The target is a DUF1127 domain-containing protein from Rhodobacter.

Target sequence: MTFAASLALPRRLTLEPIARKIEQFRAARAKHSKYLALLDELQNMSNRDWDDIGLSRLNAHEIARQTVYGR

Starting nanobody, numbered sequentially along the chain: QVQLQESGGGLVQAGGSLRLSCATSTHTFSRYHMAWFRQAPGKEREFVAVLYPRSGFTDYANSVKNRFTISRDNAKNTVYLQMNSLKPEDTAVYYCAAGRFFIGNLGLYRPVNWGQGTQVTVSS

In silico complex, binder last:
């Protein structure tokens, strides 16, 4: 009678999904930090700089989002 | 006025590495985005990498991400492009550029000056 076969839990069962979630969270935090850094750079450009390139400061969030996240 | 002079180009075998340098004017890094572009024969000049002046933020074209690294040495007023794992398709004239605004992956940039370019040739 192999009573332990149906109840055997792989020792890796409880940790691998958690480790994957932690790395996903860390990666997302890193991208958000890059987004904030880029947004700060764009918002510190002068109004003359914005006018010279023909873009609006009001689009700075969209520009930063597309640069960091690709969308 | 921003002055830019590239160096370090040459012939290298596929899989090899090369480091480009761009000597700049004093105080360039406090005011300007620094970028690398490249132009292969018969193609348009394309964005490679950018380094932002305040945050030090860097970004790369997808075709070179994880192989190329842009960096700077403030004491030497020099911008570098470290190119690793080179492929024949990386063959191009590489240009250093300075500008007040570079979002090269979106084609949004306004250079104030370009260097004269340095040839990189990657053989099979």
């Amino acid at each position: 009678m192999t009573f332990a076969a149906s109840l055997a839990l792989p020792r890796r069962l409880t940790l691998e999904p958690i480790a994957r979630k932690i790395e996903q969270f860390r990666a997302a935090r890193a991208k958000h930090s890059k987004y904030l850094a880029l947004l700060d750079e764009l918002q510190n450009m002068s109004n003359r700089d914005w006018d010279d390139i023909g873009l609006s400061r009001l689009n700075a969030h969209e520009i930063a989002r597309q640069t960091v996240y690709g969308r | 006025q921003v002055q830019l002079q590239e160096s370090g180009g040459g012939l290298v075998q596929a899989g090899g590495s090369l480091r480009l340098s761009c000597a700049t004017s004093t105080h360039t890094f406090s005011r300007y985005h620094m970028a690398w572009f490249r132009q292969a024969p018969g193609k348009e000049r394309e964005f490679v990498a950018v380094l932002y002046p305040r945050s030090g933020f860097t970004d790369y074209a997808n075709s070179v991400k994880n192989r190329f690294t842009i960096s700077r040495d403030n004491a030497k007023n020099t911008v570098y492009l470290q190119m690793n794992s080179l492929k024949p398709e990386d063959t191009a004239v590489y240009y250093c550029a300075a500008g007040r605004f570079f979002i090269g992956n979106l084609g949004l940039y306004r250079p104030v000056n370009w260097g004269q370019g340095t040839q990189v040739t990657v053989s099979s």

All structures and binding effects described here are computed predictions; none has been measured.

## Mutant 1: Pro53 to Lys, Ser55 to Thr

If we mutate Pro53 to Lys and Ser55 to Thr in the binder's CDR2 loop, we see far tighter predicted binding. The starting nanobody cannot be placed reliably on the target, but this mutant can. Thr55 rests against Ala37, Asp40 and Glu41 on a target helix and hydrogen bonds to Glu41, including through the backbone. Lys53 only grazes that glutamate.

Threonine keeps serine's hydroxyl and adds a methyl group for packing, while removing proline may let the loop change shape. Either could explain the gain. The mutant becomes the working design, with both mutations carried forward.

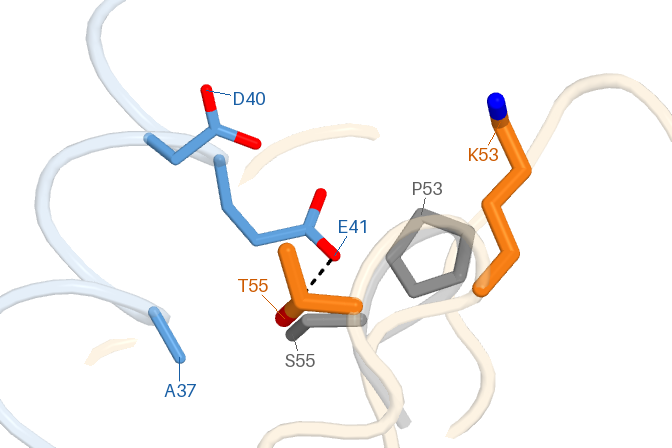
Ser55 to Thr and Pro53 to Lys, with old side chains gray, new ones orange, and target Ala37, Asp40 and Glu41 blue. The close-ups each come from a single predicted structure, whose polar contacts are dashed; some don't hold up in repeat predictions, and the text doesn't count them.

## Mutant 2: Arg54 to Ile, Leu106 to Thr

If the binder undergoes the mutations Arg54 to Ile and Leu106 to Thr, its complex with the target is expected to form far less readily. In the working design, Arg54 makes a salt bridge with target Asp40, has a backbone hydrogen bond to Glu41, and lies against Glu41 and Asn44. Leu106, in CDR3, merely brushes target Gln66 and Thr67.

The mutant has no dependable placement. Isoleucine cannot pair with an acid, which makes position 54 the likelier cause, though the two effects are not separated.

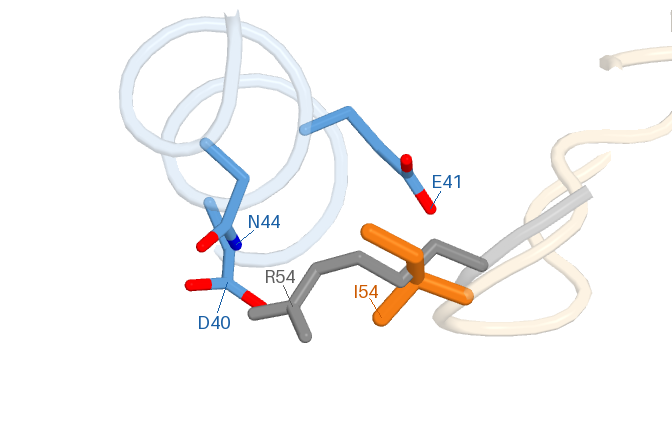
Arg54 to Ile beside target Asp40, Glu41 and Asn44.

## Mutant 3: Tyr52 to Ser, Asn105 to Val

The modelled complex with the binder bearing Tyr52 to Ser and Asn105 to Val is likely far looser than with the working design. Tyr52 normally leans on target Leu38 and Glu41, whereas Asn105 has no consistent partner. After the change, no clear binding arrangement emerges. Serine is probably too short to cover the surface that the ring covers, but a contribution from the valine cannot be excluded.

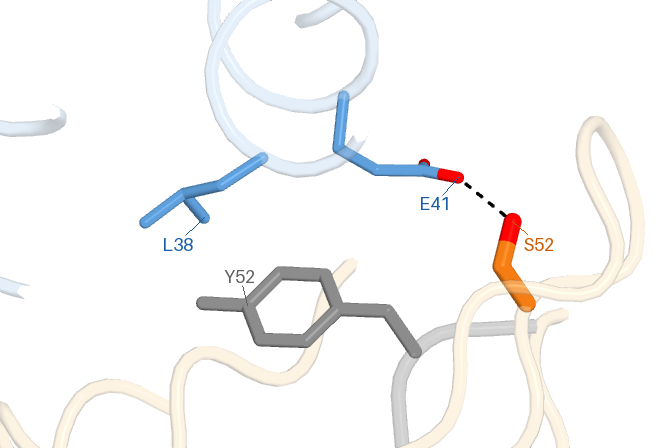
Tyr52 to Ser beside target Leu38 and Glu41.

## Mutant 4: Phe101 to Tyr, Ile103 to Asp

With Phe101 to Tyr and Ile103 to Asp in place, the target is predicted to be engaged far worse than by the working design. Phe101 touches target Leu42, Met45, Ile53 and Leu55, and tyrosine keeps only Leu42 and Ile53. Ile103 meets target Leu38, Ile63 and Thr67, and aspartate keeps only Thr67, adding a hydrogen bond to it.

Both mutations bring polar groups to a largely hydrophobic surface. The cost of stripping water from them may outweigh the contacts gained elsewhere in CDR3.

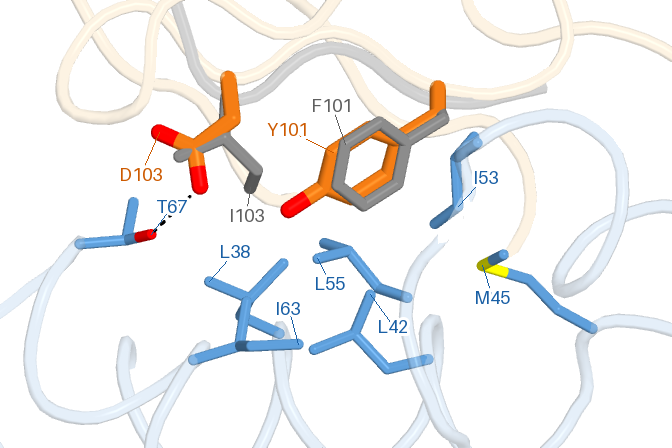
Phe101 to Tyr and Ile103 to Asp among target Leu38, Leu42, Met45, Ile53, Leu55, Ile63 and Thr67.

## Mutant 5: Phe57 to Ile, Arg100 to Ile

The mutant combining Phe57 to Ile and Arg100 to Ile is expected to bind about as avidly as the working design. Phe57 contacts target Lys34, Leu38 and Val68, while Ile57 contacts Ala37 and Leu38. Ile100 gives up arginine's salt bridge with target Asp49 but still touches it and reaches Ile53. Binder Asp59 also gains a salt bridge with target Lys34. The exchanges may roughly cancel, and neither mutation is kept.

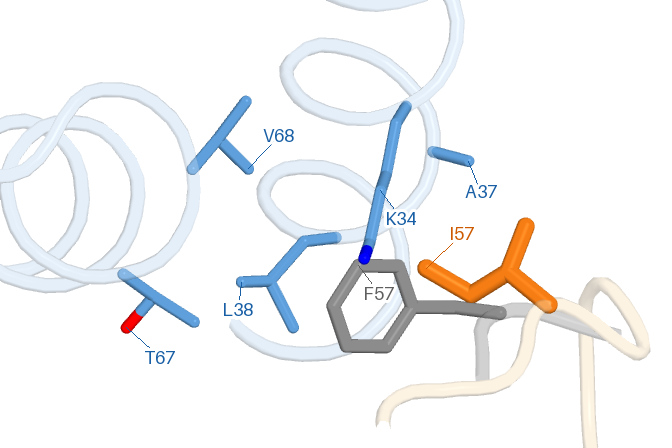
Phe57 to Ile near target Lys34, Ala37, Leu38, Thr67 and Val68.

## Mutant 6: Thr55 to Asp

In terms of predicted binding, Thr55 to Asp is a large step backward from the working design. Threonine fits against target Ala37, Asp40 and Glu41 and hydrogen bonds to the last, but with aspartate the binder finds no settled position. A negative charge beside two target acids is probably repelled, and a carboxylate cannot donate a hydrogen bond as a hydroxyl can.

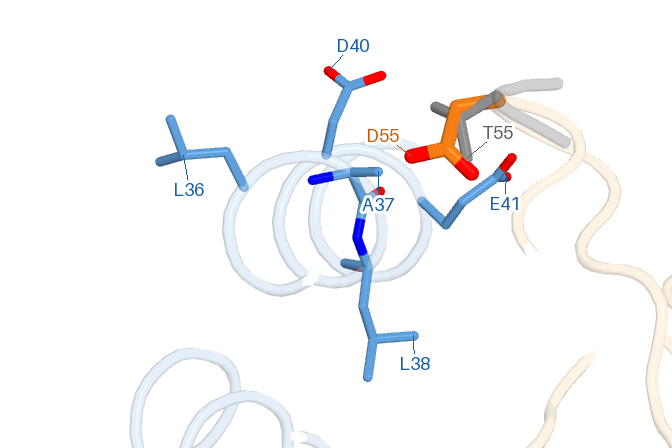
Thr55 to Asp, overlaid on the working design's pose, with target Leu36, Ala37, Leu38, Asp40 and Glu41.

## Mutant 7: Phe57 to Trp

If we introduce Phe57 to Trp, predicted binding holds about steady. The larger ring keeps target Lys34 and Leu38, trades Val68 for Ala37 and Thr67, and hydrogen bonds to the Lys34 backbone. New salt bridges form nearby, but binder Tyr52 loses target Leu38 and binder Thr55 loses target Ala37. The extra bulk seems to gain contacts at its neighbours' expense, and Phe57 stays.

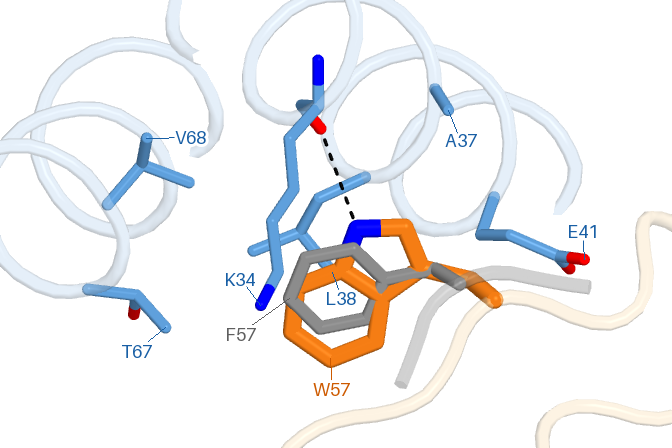
Phe57 to Trp near target Lys34, Ala37, Leu38, Glu41, Thr67 and Val68.

## Mutant 8: Tyr52 to Leu, Arg54 to Ser

If the binder takes on Tyr52 to Leu and Arg54 to Ser, the complex is predicted to form far less readily. The mutations remove both the ring lying on target Leu38 and Glu41 and the charge paired with Asp40, and no convincing complex remains. Leucine is hydrophobic but not flat, and serine is short and neutral, so either substitution could be responsible.

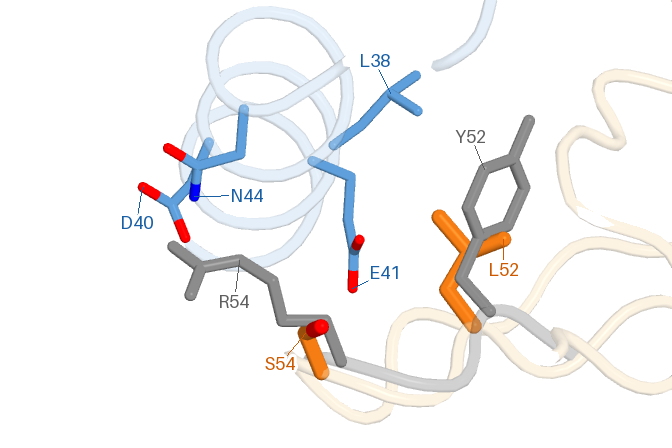
Arg54 to Ser and Tyr52 to Leu beside target Leu38, Asp40, Glu41 and Asn44.

## Mutant 9: Phe101 to Glu

The computed complex with the binder bearing Phe101 to Glu is likely far looser than with the working design. Phenylalanine sits among target Leu42, Met45, Ile53 and Leu55, whereas the mutant cannot be positioned with confidence. Glutamate would put a charge on this hydrophobic patch, with target Asp49 and Asp52 nearby. Burial of that charge and repulsion are both plausible penalties.

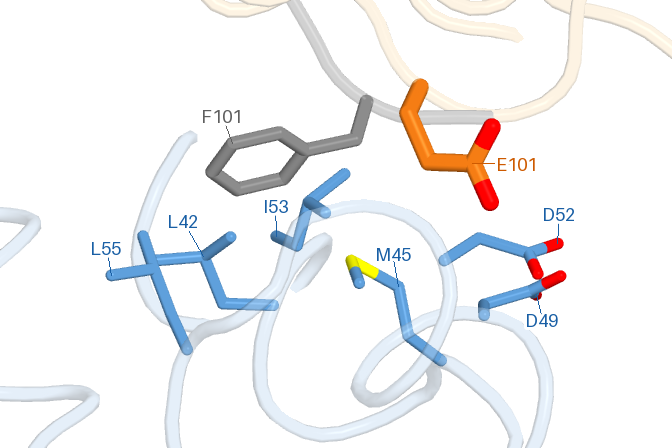
Phe101 to Glu among target Leu42, Met45, Asp49, Asp52, Ile53 and Leu55.

## Mutant 10: Lys53 to Tyr, Arg54 to His

With Lys53 to Tyr and Arg54 to His in place, predicted engagement of the target is worse than with the working design. Tyr53 exchanges lysine's faint touch on target Glu41 for a hydrogen bond to Asn44. His54 preserves much of arginine's packing, but the salt bridge to target Asp40 becomes a hydrogen bond.

Histidine is mostly neutral and may suit this acidic spot less well. Other shifts could also matter: binder Phe57 loses target Leu38 and Val68, and binder Lys65 approaches the like-charged target Lys34.

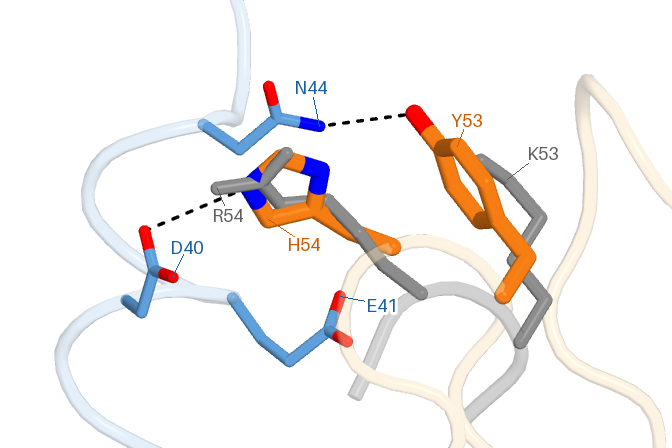
Arg54 to His and Lys53 to Tyr beside target Asp40, Glu41 and Asn44.

## Mutant 11: Arg54 to Asn, Leu106 to Asn

The mutant carrying Arg54 to Asn and Leu106 to Asn is expected to bind far less avidly than the working design. Its position on the target becomes uncertain. Asparagine can hydrogen bond, but lacks the reach and charge that Arg54 offers target Asp40. Since Leu106 only skims the target, suspicion again falls on position 54, although this pair cannot prove it.

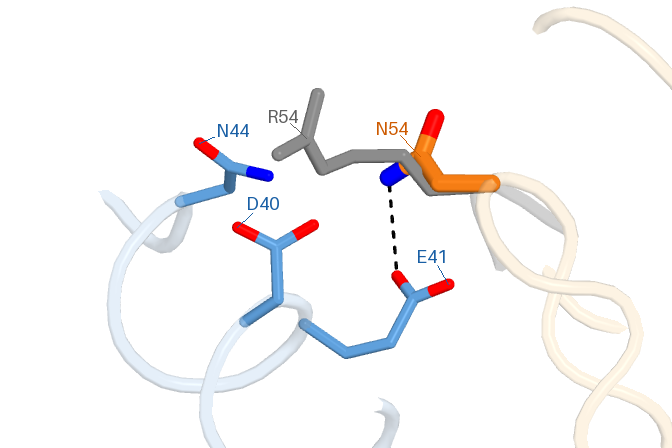
Arg54 to Asn beside target Asp40, Glu41 and Asn44.

## Mutant 12: Asn105 to Val, Leu108 to Ile

In terms of predicted binding, Asn105 to Val with Leu108 to Ile is an improvement over the working design. Val105 settles against target Gln66, where asparagine has no lasting contact. Ile108 presses on target Ile53, where leucine only grazes Leu55. Binder Phe57 also gains target Ala37 and Thr67, although some contacts disappear, including that of binder Phe101 with target Leu42.

Both new side chains are hydrophobic and branch close to the backbone, which may steady CDR3 against the target. The pair is carried into the working design.

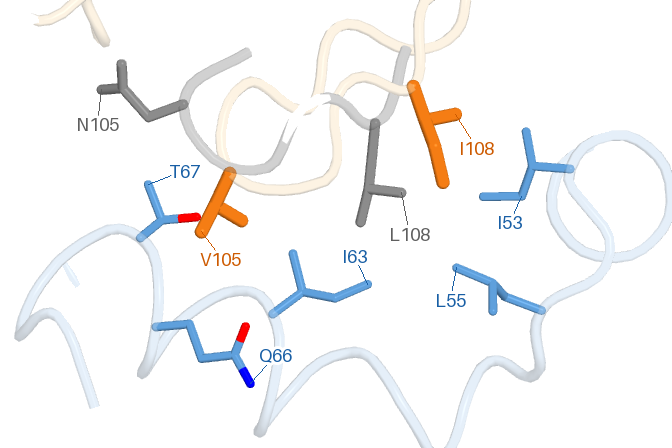
Asn105 to Val and Leu108 to Ile near target Ile53, Leu55, Ile63, Gln66 and Thr67.

## Mutant 13: Phe101 to Ala, Arg110 to Glu

If we introduce Phe101 to Ala and Arg110 to Glu, we see far looser modelled binding. Phe101 now contacts target Met45, Asp49, Trp50 and Ile53, of which alanine retains only Ile53. Glu110 also touches target Ile53, as arginine does, but loses the salt bridge with Asp52 and puts a like charge near it. This mutant alone cannot distinguish lost packing from charge reversal.

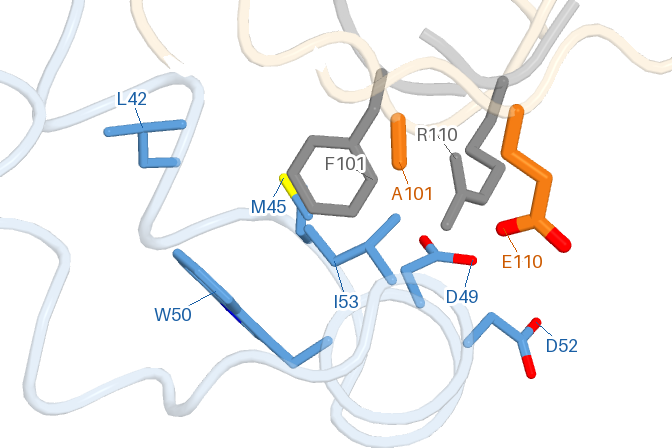
Phe101 to Ala and Arg110 to Glu among target Leu42, Met45, Asp49, Trp50, Asp52 and Ile53.

## Mutant 14: Arg100 to His

If the binder undergoes Arg100 to His, its complex is predicted to form about as readily as before. Histidine rests against target Asp49 in place of the salt bridge, and binder Tyr52 picks up target Met45. As mutant 5 also suggests, this bridge seems dispensable, perhaps because water competes for both charges. The working design keeps Arg100.

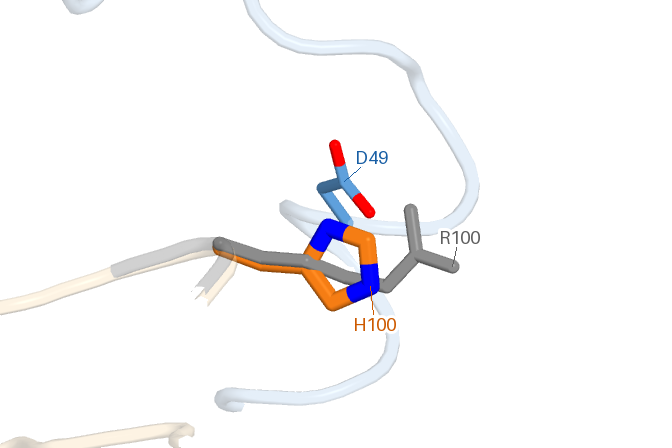
Arg100 to His beside target Asp49.

## Mutant 15: Tyr52 to Glu

The modelled complex with the binder bearing Tyr52 to Glu is likely far looser than with the working design. The ring that covers target Leu38 and Glu41 is gone, and the binder has no reliable placement. Glutamate probably suits neither a hydrophobic leucine nor another acid. This single mutation shows that position 52 is sensitive in its own right.

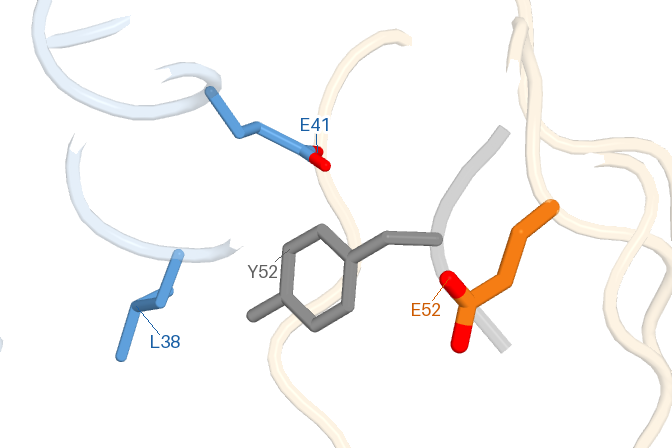
Tyr52 to Glu beside target Leu38 and Glu41.

## Mutant 16: Val105 to Tyr

With Val105 to Tyr in place, the target is predicted to be engaged about as well as by the working design. Tyrosine keeps valine's contact with target Gln66 and extends to Ile63, but binder Leu106 loses its own hold on that isoleucine. One residue seems simply to take over from another, and Val105 stays.

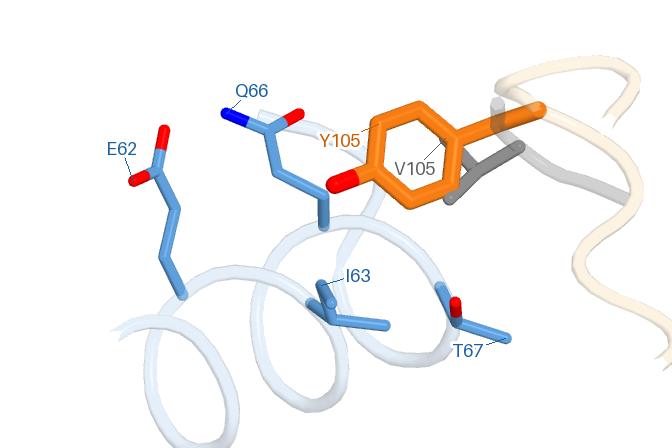
Val105 to Tyr near target Glu62, Ile63, Gln66 and Thr67.

## Mutant 17: Thr58 to Asp, Arg110 to Tyr

The mutant with Thr58 to Asp and Arg110 to Tyr is expected to bind much as the working design does. Asp58 turns a glancing contact with target Lys34 into a salt bridge. Tyr110 loses arginine's contacts with target Asp52 and Ile53, but binder Arg100 now pairs with that aspartate. The new bridges may compensate for the loss. Neither mutation is kept.

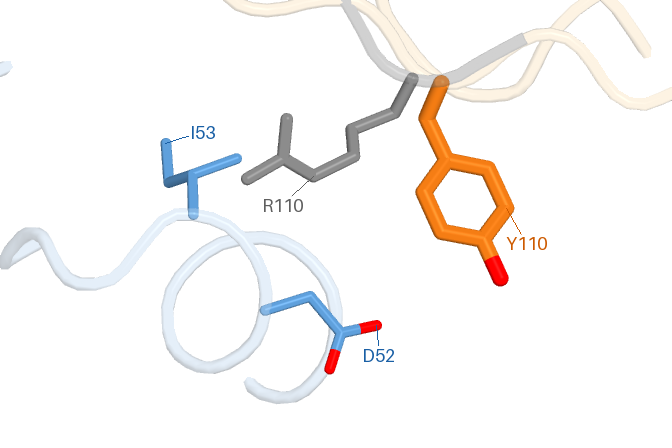
Arg110 to Tyr near target Asp52 and Ile53.

## Mutant 18: Tyr52 to Phe, Arg110 to His

In terms of computed binding, Tyr52 to Phe with Arg110 to His is a large step backward. Phe52 still lies on target Leu38 and Glu41, while His110 has only a faint contact with target Asp52 and none with Ile53. Binder Phe101 also loses target Asp49 and Trp50. A salt bridge lost without replacement may explain the drop, though the missing tyrosine hydroxyl could matter in ways the contacts do not show.

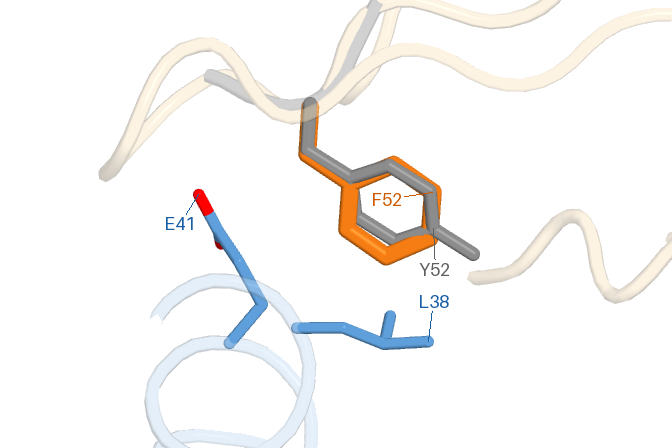
Tyr52 to Phe beside target Leu38 and Glu41.

## Mutant 19: Phe101 to Ala

If we introduce Phe101 to Ala alone, we see tighter predicted binding. Alanine gives up the ring's packing and only brushes target Met45 and Ile53, so its own contacts do not explain the gain. Elsewhere, binder Arg110 gains a hydrogen bond to the backbone of target Asp52, and binder Arg100 and Asp59 settle against target Asp49 and Thr67, respectively. A smaller residue may let the loops seat better.

Ala101 joins the working design. Mutant 13 differs from it only by Glu110, which points to the charge reversal as the cause of that earlier loss.

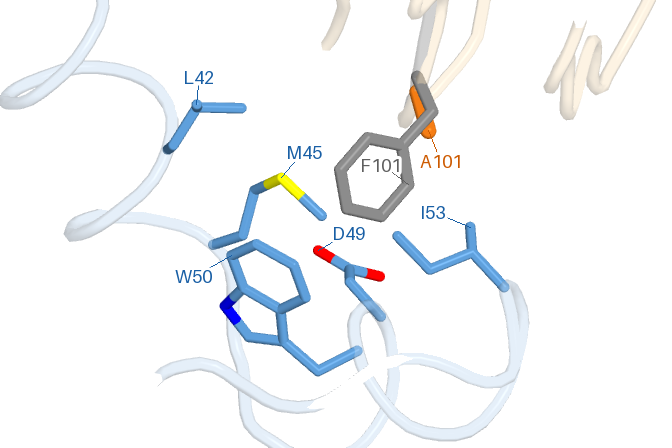
Phe101 to Ala among target Leu42, Met45, Asp49, Trp50 and Ile53.

## The final design and what the target favors

Mutant 19 is the best design overall, carrying Pro53 to Lys, Ser55 to Thr, Phe101 to Ala, Asn105 to Val and Leu108 to Ile. It is predicted to bind far better than the starting nanobody, with moderate confidence in the modelled interface.

Final sequence: QVQLQESGGGLVQAGGSLRLSCATSTHTFSRYHMAWFRQAPGKEREFVAVLYKRTGFTDYANSVKNRFTISRDNAKNTVYLQMNSLKPEDTAVYYCAAGRAFIGVLGIYRPVNWGQGTQVTVSS

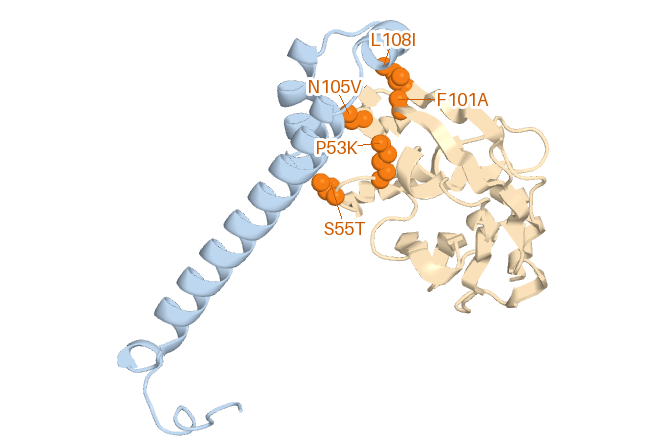
The final complex, with the target pale blue, the binder pale orange, and side chains that differ from the start as orange spheres.

In CDR2, the predictions favor tyrosine at 52 over target Leu38 and Glu41, a long positive arginine at 54 beside target Asp40, and a small hydrogen-bonding threonine at 55 against target Glu41. The case for Arg54 rests on paired mutations only. Binder position 57 is more permissive and appears to accept several bulky hydrophobic side chains.

In CDR3, they favor hydrophobic packing: Ile103 and Leu106 on target Ile63, Val105 on target Gln66, and Ile108 on target Ile53 and Leu55. Position 101 does better with a small alanine than with phenylalanine, despite touching less. Arginine at 110 suits target Asp52, though other salt bridges may substitute, while position 100 need not be charged.

Above all, the predictions argue against acidic side chains at binder positions 52, 55, 101 and 110, and possibly 103, where they face target acids or hydrophobic surface. An added acid appears tolerable where it has a positive partner, as at binder position 58 opposite target Lys34.